The target is 50S ribosomal protein L11 methyltransferase from the Bacteroidota/Chlorobiota group.

Target sequence: MAHDTTEIYVRGLTEEDAADWLREAFDGLEKVQDAPIVTYEGQYEGDTVPVQITEQVRNRPYTSVWFNAPDLPWGSVSECARAAHEALGAEVLCYLDQPEEPWLILRVAGGEAERVDERTLDDF

Starting minibinder sequence: SLEELIEALIEISRKVIADIEDKEKSKEYLKEAKELIEEELEEEPSPSLEFVESLIDKVEDMIDNGDYDAVKIRKLFNQALRVAKSLA

Predicted structure:
């Protein structure tokens, strides 16, 4: 079963700033769809990487950046979240996908990472 | 409204995952989600909302089959939320 997708949530991220960041990570980044969901495609090591950007997801302040490909410049969702935080300076959340702890989130903010339960995040 | 549907889906996703092995409770929560989606569809037809409902149906099918993969169910709900938000 394919589960090779990566999703991060970036506080306050605009589509423009997301695209600027993605151009640093991928070659030939191009917007391929504006509606119903904003979608870009970039190239990484010869493979097309579709990326969906959805602003104000869930309880609003976060933008979802969803990578629909198994091979990415980051070795894990955690490394993707840390890279995004370093590049953008914004709070980044990602699920750690632990079967026994489905609520477990890595919160990257202020140059630090902490593990939190999703249900303690009032804005998510 | 779409905003109310989104808020409800967040809460419903948490309740379903918390009671994932209790088929009666989890299916009751999924029924609630589908009713809310149908209310929105009655106000305005939407292929995207029909797709959202199909994602909820996939979650229900997993539970019916004893496939209690909480991570996959959470991902289906988050996909539903992304699609619903794109309409708002």
């Amino acid at each position: 079963m394919a589960h090779d997708t990566t999703e991060i949530y970036v506080r306050g991220l605009t589509e423009e700033d997301a695209a600027d960041w993605l151009r640093e990570a991928f070659d030939g980044l191009e917007k391929v769809q504006d509606a119903p969901i904003v979608t870009y495609e970039g190239q990484y090591e010869g493979d097309t990487v579709p990326v969906q950007i959805t602003e104000q997801v869930r309880n609003r302040p976060y933008t979802s950046v969803w990578f629909n490909a198994p091979d990415l410049p980051w070795g894990s969702v955690s490394e993707c979240a840390r890279a995004a935080h370093e590049a953008l300076g914004a709070e980044v959340l990602c699920y750690l996908d632990q079967p026994e702890e489905p609520w477990l989130i890595l919160r990257v903010a202020g140059g630090e990472a902490e593990r939190v339960d999703e249900r303690t995040l009032d804005d998510f | 409204s779409l905003e109310e549907l989104i808020e409800a889906l967040i809460e419903i996703s948490r309740k379903v995952i918390a009671d994932i092995e209790d088929k009666e409770k989890s299916k009751e929560y999924l029924k609630e989600a589908k009713e809310l989606i149908e209310e929105e569809l009655e106000e305005e037809p939407s292929p995207s909302l029909e797709f959202v409902e199909s994602l909820i149906d996939k979650v229900e099918d997993m539970i019916d089959n004893g496939d209690y993969d909480a991570v996959k169910i959470r991902k289906l709900f988050n996909q539903a939320l992304r699609v619903a938000k794109s309409l708002a």

All structures and binding outcomes here were computed, and none was measured.

The first candidate changed Leu41 to Ile in the binder's helix 2, where the leucine had no lasting contact with the target. Predicted affinity was essentially unchanged. The isoleucine also stayed clear of the target, and the starting design remained the running best.

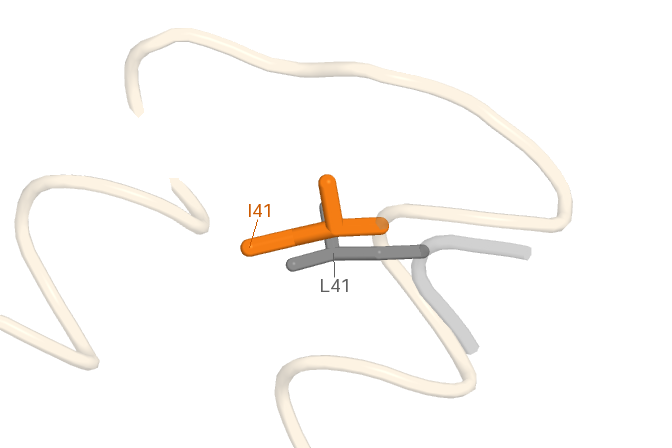
Leu41 to Ile, with the old side chain gray and the new one orange; target residues, blue elsewhere, are too distant to be drawn. Only one of the repeated predictions is pictured each time, with dashes for its possible hydrogen bonds; the discussion ignores those that don't recur across predictions.

Next came Arg74 to Tyr and Lys75 to Gly in helix 4. Both original residues formed salt bridges with target Asp97, and the arginine also lay against target Tyr95. Predicted affinity decreased sharply, and no reliable bound structure emerged. Removing both positive charges from beside the aspartate was a likely cause, though glycine may also have weakened the helix.

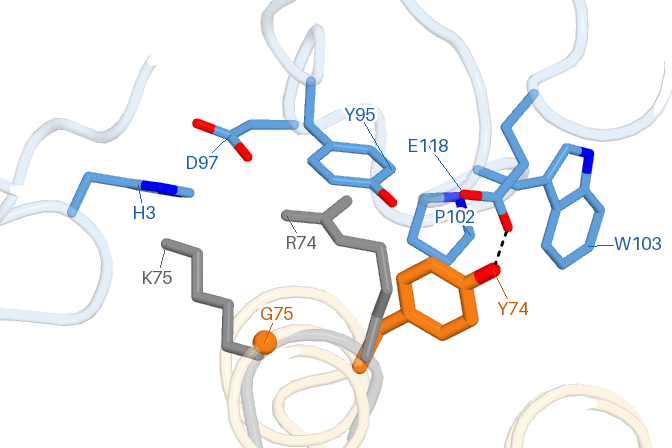
Arg74 to Tyr and Lys75 to Gly, with target Tyr95, Asp97 and Trp103.

Another candidate combined Ile6 to Ser and Ile17 to Phe in helix 1 with Ser48 to Ile in helix 3. Ile6 had rested on target Arg58 and Ile17 on target Pro102 and Trp103, while Ser48 grazed target Pro36. This design came out behind in the prediction. Ile48 settled against the target's Pro36, but neither Ser6 nor Phe17 held a contact, and binder Arg14 lost its packing on target Trp103 and its salt bridge to target Glu118. Those losses along helix 1 probably outweighed the gains.

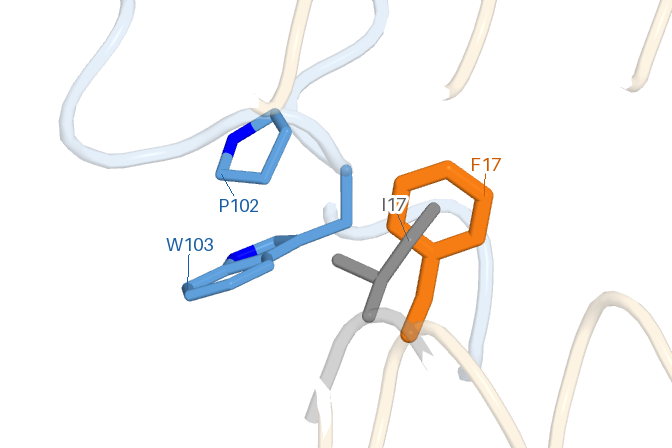
Ile17 to Phe, with target Pro102 and Trp103.

In helix 4, Ala70 to Pro was paired with Asn78 to His. The alanine had touched target Pro102, and the asparagine had hydrogen-bonded to target Tyr9 and Arg58. The pair was expected to enhance affinity, and the candidate became the running best. Pro70 now met both Pro99 and Pro102 of the target, while His78 kept the hydrogen bonds and added packing against target Tyr95. Binder Glu7 also gained a salt bridge to target Arg60. Both rings seemed to add contact surface without sacrificing polar bonds, but neither swap was tested alone.

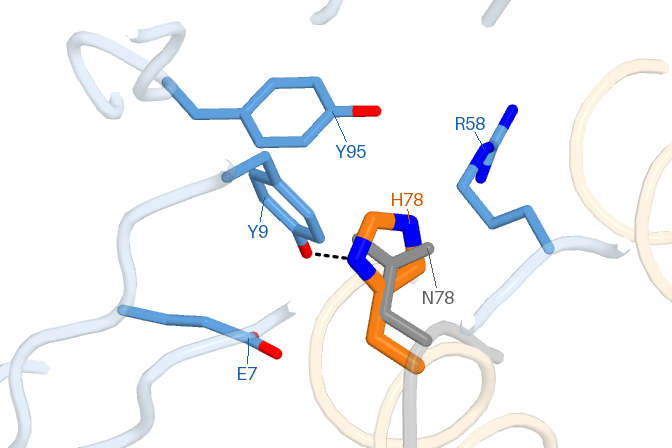
Asn78 to His, with target Tyr9, Arg58 and Tyr95.

On that background, Val71 to Arg replaced a helix 4 residue nestled against target Asp97 and Pro99. The candidate came out far behind in the prediction and could not be placed on the target with confidence. Although arginine can pair with aspartate, this spot may have room only for something compact.

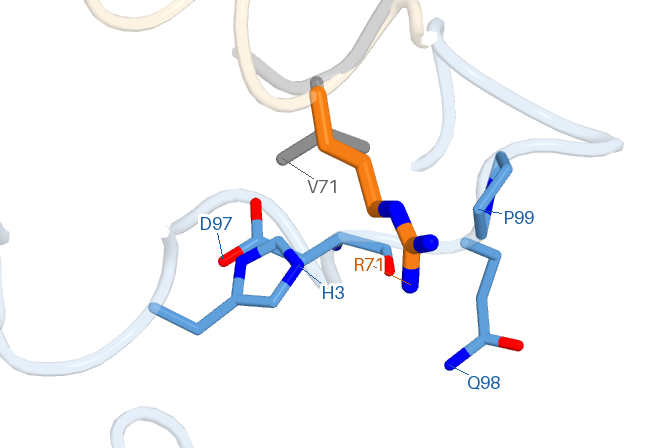
Val71 to Arg, laid onto the earlier design's pose, with target Asp97, Gln98 and Pro99.

Ile6 to Thr was then tried with Arg82 to Leu. Ile6 had contacted target Arg58 and Asn59, while Arg82, in helix 4, formed a salt bridge with target Glu7 and leaned on target Trp66. Predicted affinity decreased steeply. The binder shifted, both new residues made only glancing contacts, and binder His78 lost its hydrogen bond to target Tyr9. Threonine offers less nonpolar surface and leucine has no charge, so either could have contributed.

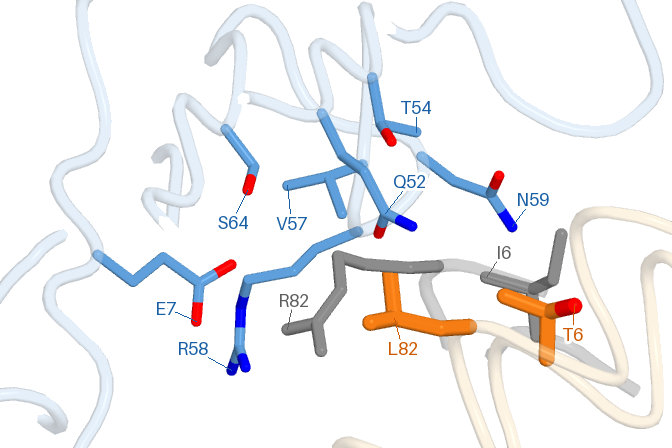
Arg82 to Leu and Ile6 to Thr, with target Glu7, Thr54, Val57, Arg58 and Asn59.

The next candidate changed Ile10 to Glu, at a helix 1 site lying against target Arg58, and Arg82 to Met, at the salt bridge with target Glu7. These swaps were expected to reduce affinity greatly, and the binding geometry became uncertain. Methionine cannot form that bridge, and glutamate, despite its complementary charge, may have been a poor substitute for nonpolar packing on the target's arginine.

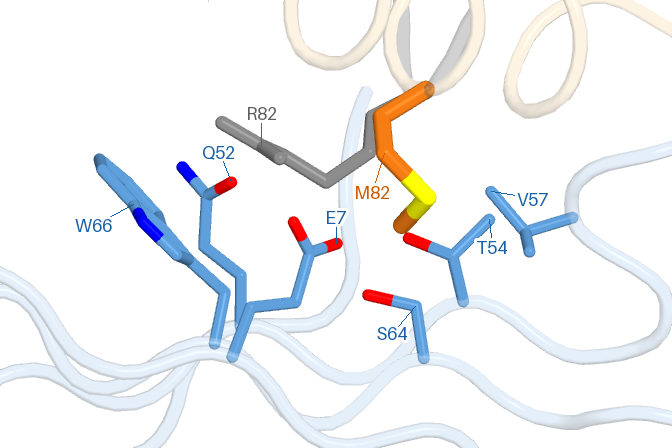
Arg82 to Met, laid onto the earlier design's pose, with target Glu7 and Trp66.

Val71 to Arg and Arg82 to Met then appeared together, altering the contacts with target Asp97 and Pro99 and with target Glu7 and Trp66. The combination fell far behind the running best in the prediction, with no dependable pose. Since Val71 to Arg had done the same alone, this said little about the methionine.

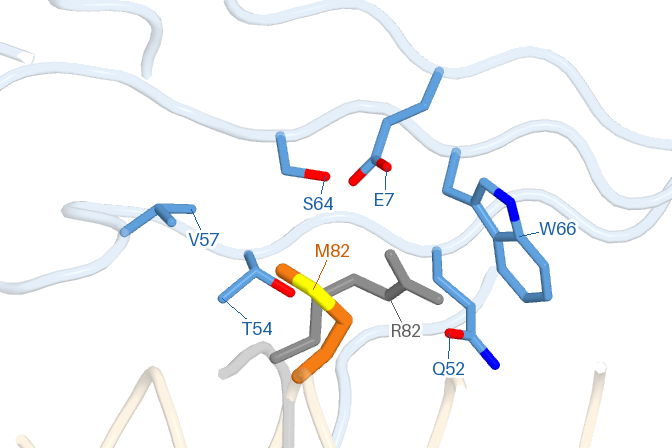
Arg82 to Met, with target Glu7, Val57 and Trp66.

Arg14 to Asp, His78 to Ile and Arg82 to Tyr followed. In helix 1, Arg14 had touched target Trp103 and paired with target Glu118. His78 had hydrogen-bonded to target Tyr9 and Arg58, and Arg82 had paired with target Glu7. Predicted affinity dropped heavily. No trustworthy complex was available to inspect, but stripping polar partners from several sites at once was a plausible explanation.

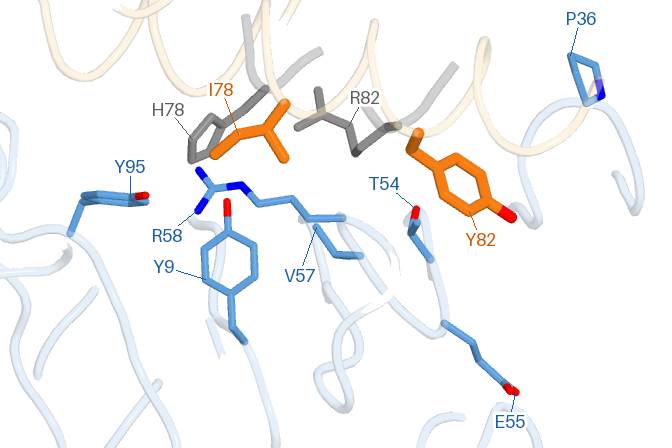
Arg82 to Tyr and His78 to Ile, with target Tyr9, Arg58 and Tyr95.

A further candidate carried binder Glu7 to Gln, Leu81 to Met and Ser86 to Arg. The glutamate had formed a salt bridge with target Arg60, while in helix 4 Leu81 touched target Arg58 and Ser86 sat against target Pro36 and Ile37. The design came out far behind in the prediction, its placement unresolved. The lost charge could have mattered, as could a bulky arginine where a small serine had fitted.

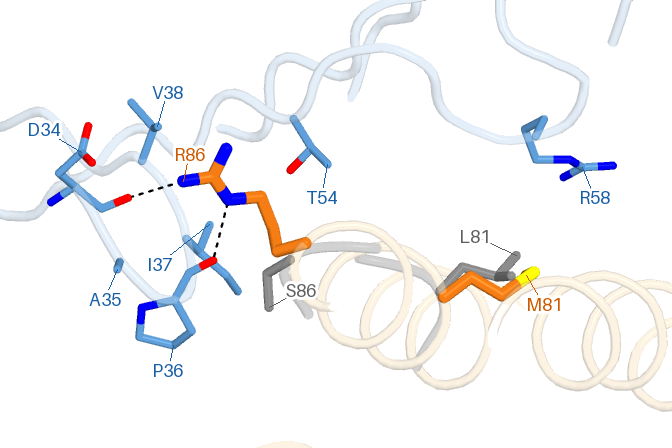
Ser86 to Arg and Leu81 to Met, with target Pro36, Ile37 and Arg58.

Ala18 to Ile, Arg82 to Glu and Ser86 to Asp came next. Ala18, in helix 1, had brushed target Trp103, Arg82 had engaged target Glu7 and Trp66, and Ser86 had met target Pro36 and Ile37. The set was expected to reduce affinity severely and gave no convincing bound arrangement. A glutamate facing the target's Glu7 would probably be repelled, and aspartate may have suited the nonpolar proline and isoleucine poorly.

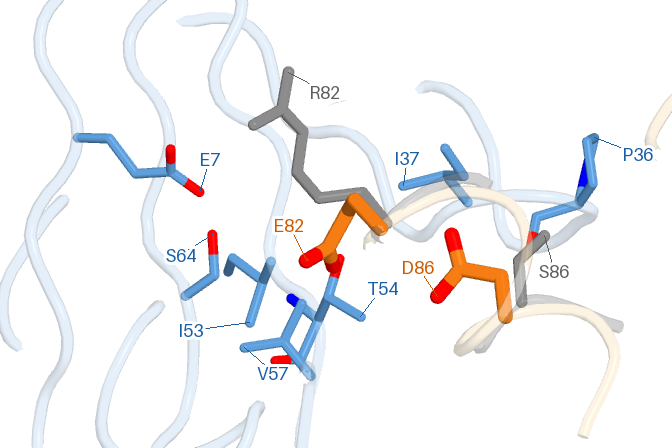
Arg82 to Glu and Ser86 to Asp, laid onto the earlier design's pose, with target Glu7, Pro36 and Ile37.

Arg14 to Tyr was tried alone. Besides contacting target Trp103 and Glu118, the arginine had hydrogen-bonded to the backbone of target Phe124 and sat near target Arg58. Predicted affinity increased, making this the running best. Tyr14 still packed against the target's Trp103 and Glu118, and it hydrogen-bonded to both target Arg58 and Glu118. Binder Glu3 and Glu7 also gained hydrogen bonds to target Asn59. The neutral ring likely relieved repulsion between the two arginines, while its hydroxyl, able to donate and accept, suited neighbors of opposite charge.

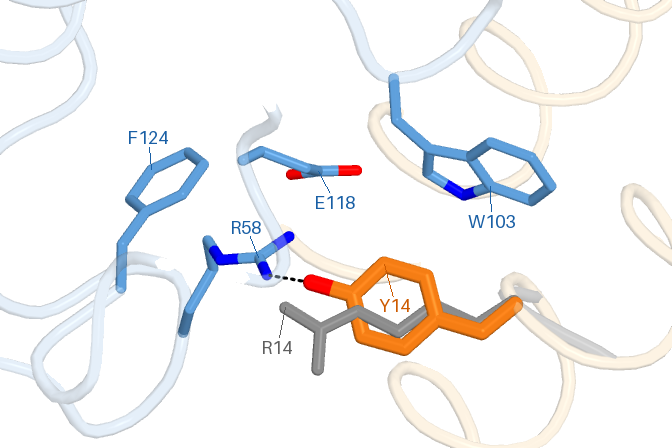
Arg14 to Tyr, with target Arg58, Trp103, Glu118 and Phe124.

Ile6 to Ala then changed the residue resting on target Arg58 and Asn59. The result was a large decrease in predicted affinity. Alanine made no lasting contact, suggesting that its methyl group was too short to reach this target loop.

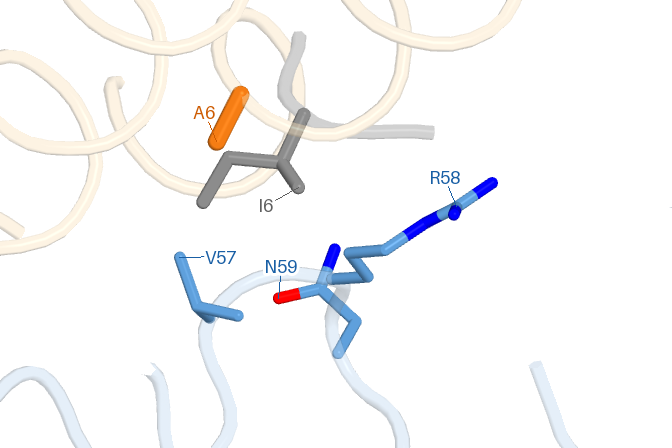
Ile6 to Ala, with target Val57, Arg58 and Asn59.

Tyr68 to Lys altered a binder loop residue with no regular partner on the target. The candidate finished about level in the prediction and was not kept. The lysine found no partner either, which probably explained the tolerance.

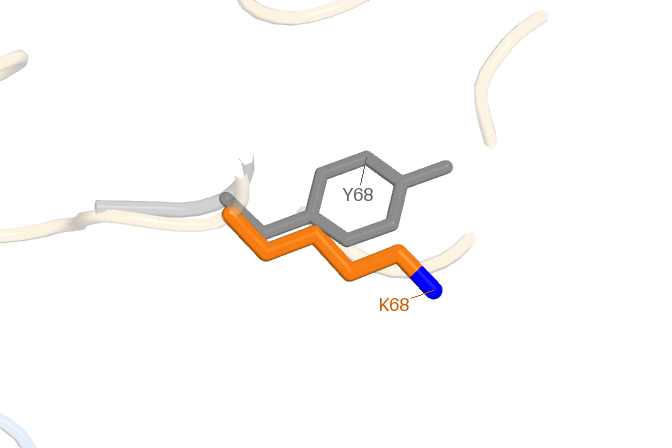
Tyr68 to Lys, with no target residue near enough to be drawn.

Along helix 1, Glu3 to Asp, Ser13 to Met and Ala18 to Glu were made together. Glu3 had a backbone hydrogen bond to target Asn59, Ser13 had no steady contact, and Ala18 by now lay against target Trp103. The candidate came out ahead in the prediction and became the running best. Asp3 kept the backbone bond, Met13 reached the target's Trp103, and Glu18 only skimmed target Arg119. Binder His78 also traded its hydrogen bond with target Tyr9 for packing. Flexible, nonpolar methionine against the tryptophan ring was a plausible source of the gain, though its share could not be isolated.

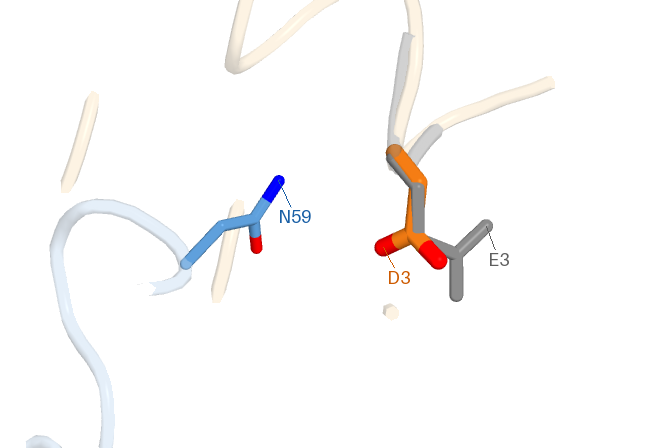
Glu3 to Asp, with target Asn59.

The following candidate had binder Glu7 to Ala, Arg74 to Lys and Leu81 to Lys. The glutamate had bonded with target Asn59 and Arg60, and Leu81 lightly touched target Val57 and Arg58. Arg74 had paired with target Asp97, lain against target Tyr95 and Trp103, and hydrogen-bonded to the backbone of target Pro102. Predicted affinity decreased greatly, leaving no credible pose. Lysine keeps arginine's charge but lacks its flat, hydrogen-bond-rich tip, which may have mattered. So might losing the glutamate or adding positive charge beside target Arg58.

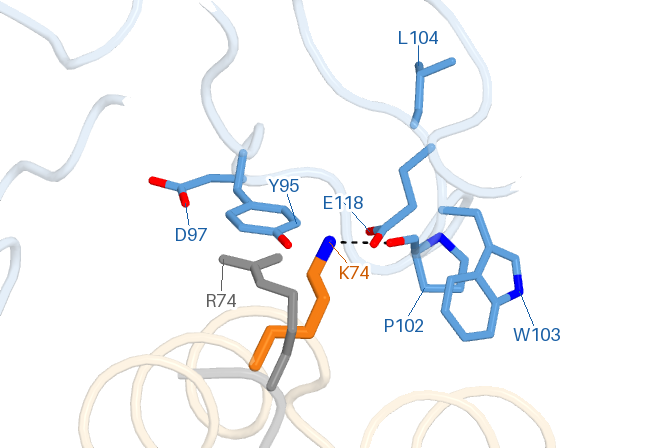
Arg74 to Lys, with target Tyr95, Asp97, Pro102 and Trp103.

Ile17 to Ser was combined with Leu81 to Phe. The isoleucine had covered target Pro102 and Trp103, and the leucine had grazed target Val57 and Arg58. Predicted affinity hardly moved, so the running best stood. Ser17 retained only the tryptophan contact, while Phe81 packed against target Arg58. A loss and a gain may have cancelled, or both swaps may have been close to neutral.

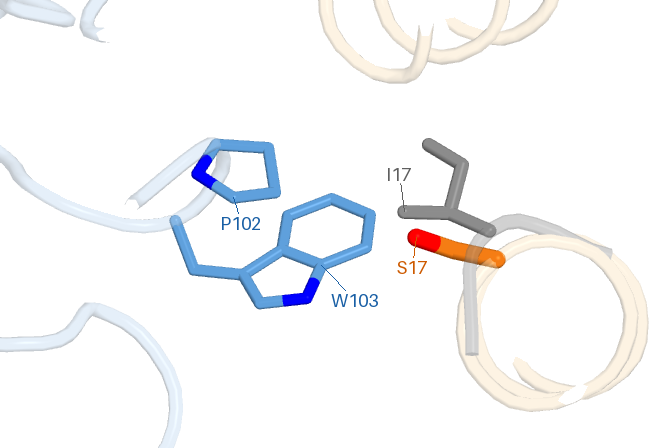
Ile17 to Ser, with target Pro102 and Trp103.

The overall best design carried Glu3 to Asp, Ser13 to Met, Arg14 to Tyr, Ala18 to Glu, Ala70 to Pro and Asn78 to His. It came out far ahead of the start in the prediction, with a confidently modelled interface.

Final sequence: SLDELIEALIEIMYKVIEDIEDKEKSKEYLKEAKELIEEELEEEPSPSLEFVESLIDKVEDMIDNGDYDPVKIRKLFHQALRVAKSLA

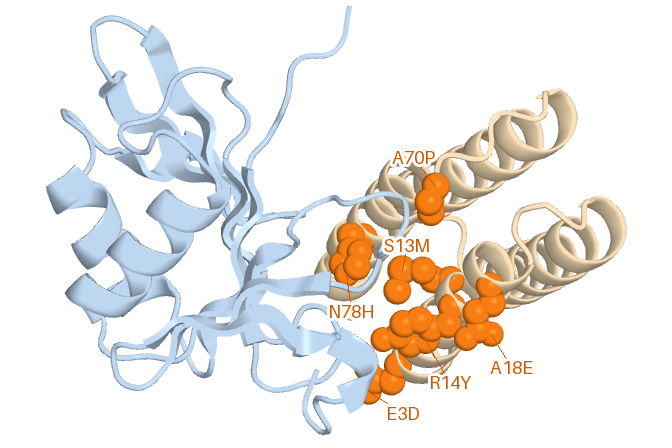
The final complex, with the target pale blue, the binder pale orange and side chains that differ from the start as orange spheres.

The predictions favored a binder that met this target through helices 1 and 4. The clearest lessons came from single swaps: a sizeable nonpolar isoleucine at binder position 6 against target Arg58 and Asn59, tyrosine over arginine at 14 between target Arg58 and Glu118, and compact valine over arginine at 71. Combined swaps gave less direct support for Met13 against target Trp103, Pro70 against target Pro99 and Pro102, and His78 among target Tyr9, Arg58 and Tyr95.

The predictions also favored keeping the charge pairs: binder Arg74 and Lys75 with target Asp97, binder Arg82 with target Glu7, and binder Glu7 with target Arg60. Every candidate that replaced one of these binder residues fell far behind, though always alongside other swaps. With the same caveat, charged side chains at binder positions 10, 81 and 86 looked best avoided, while the swaps away from the interface, at 41 and 68, made little predicted difference.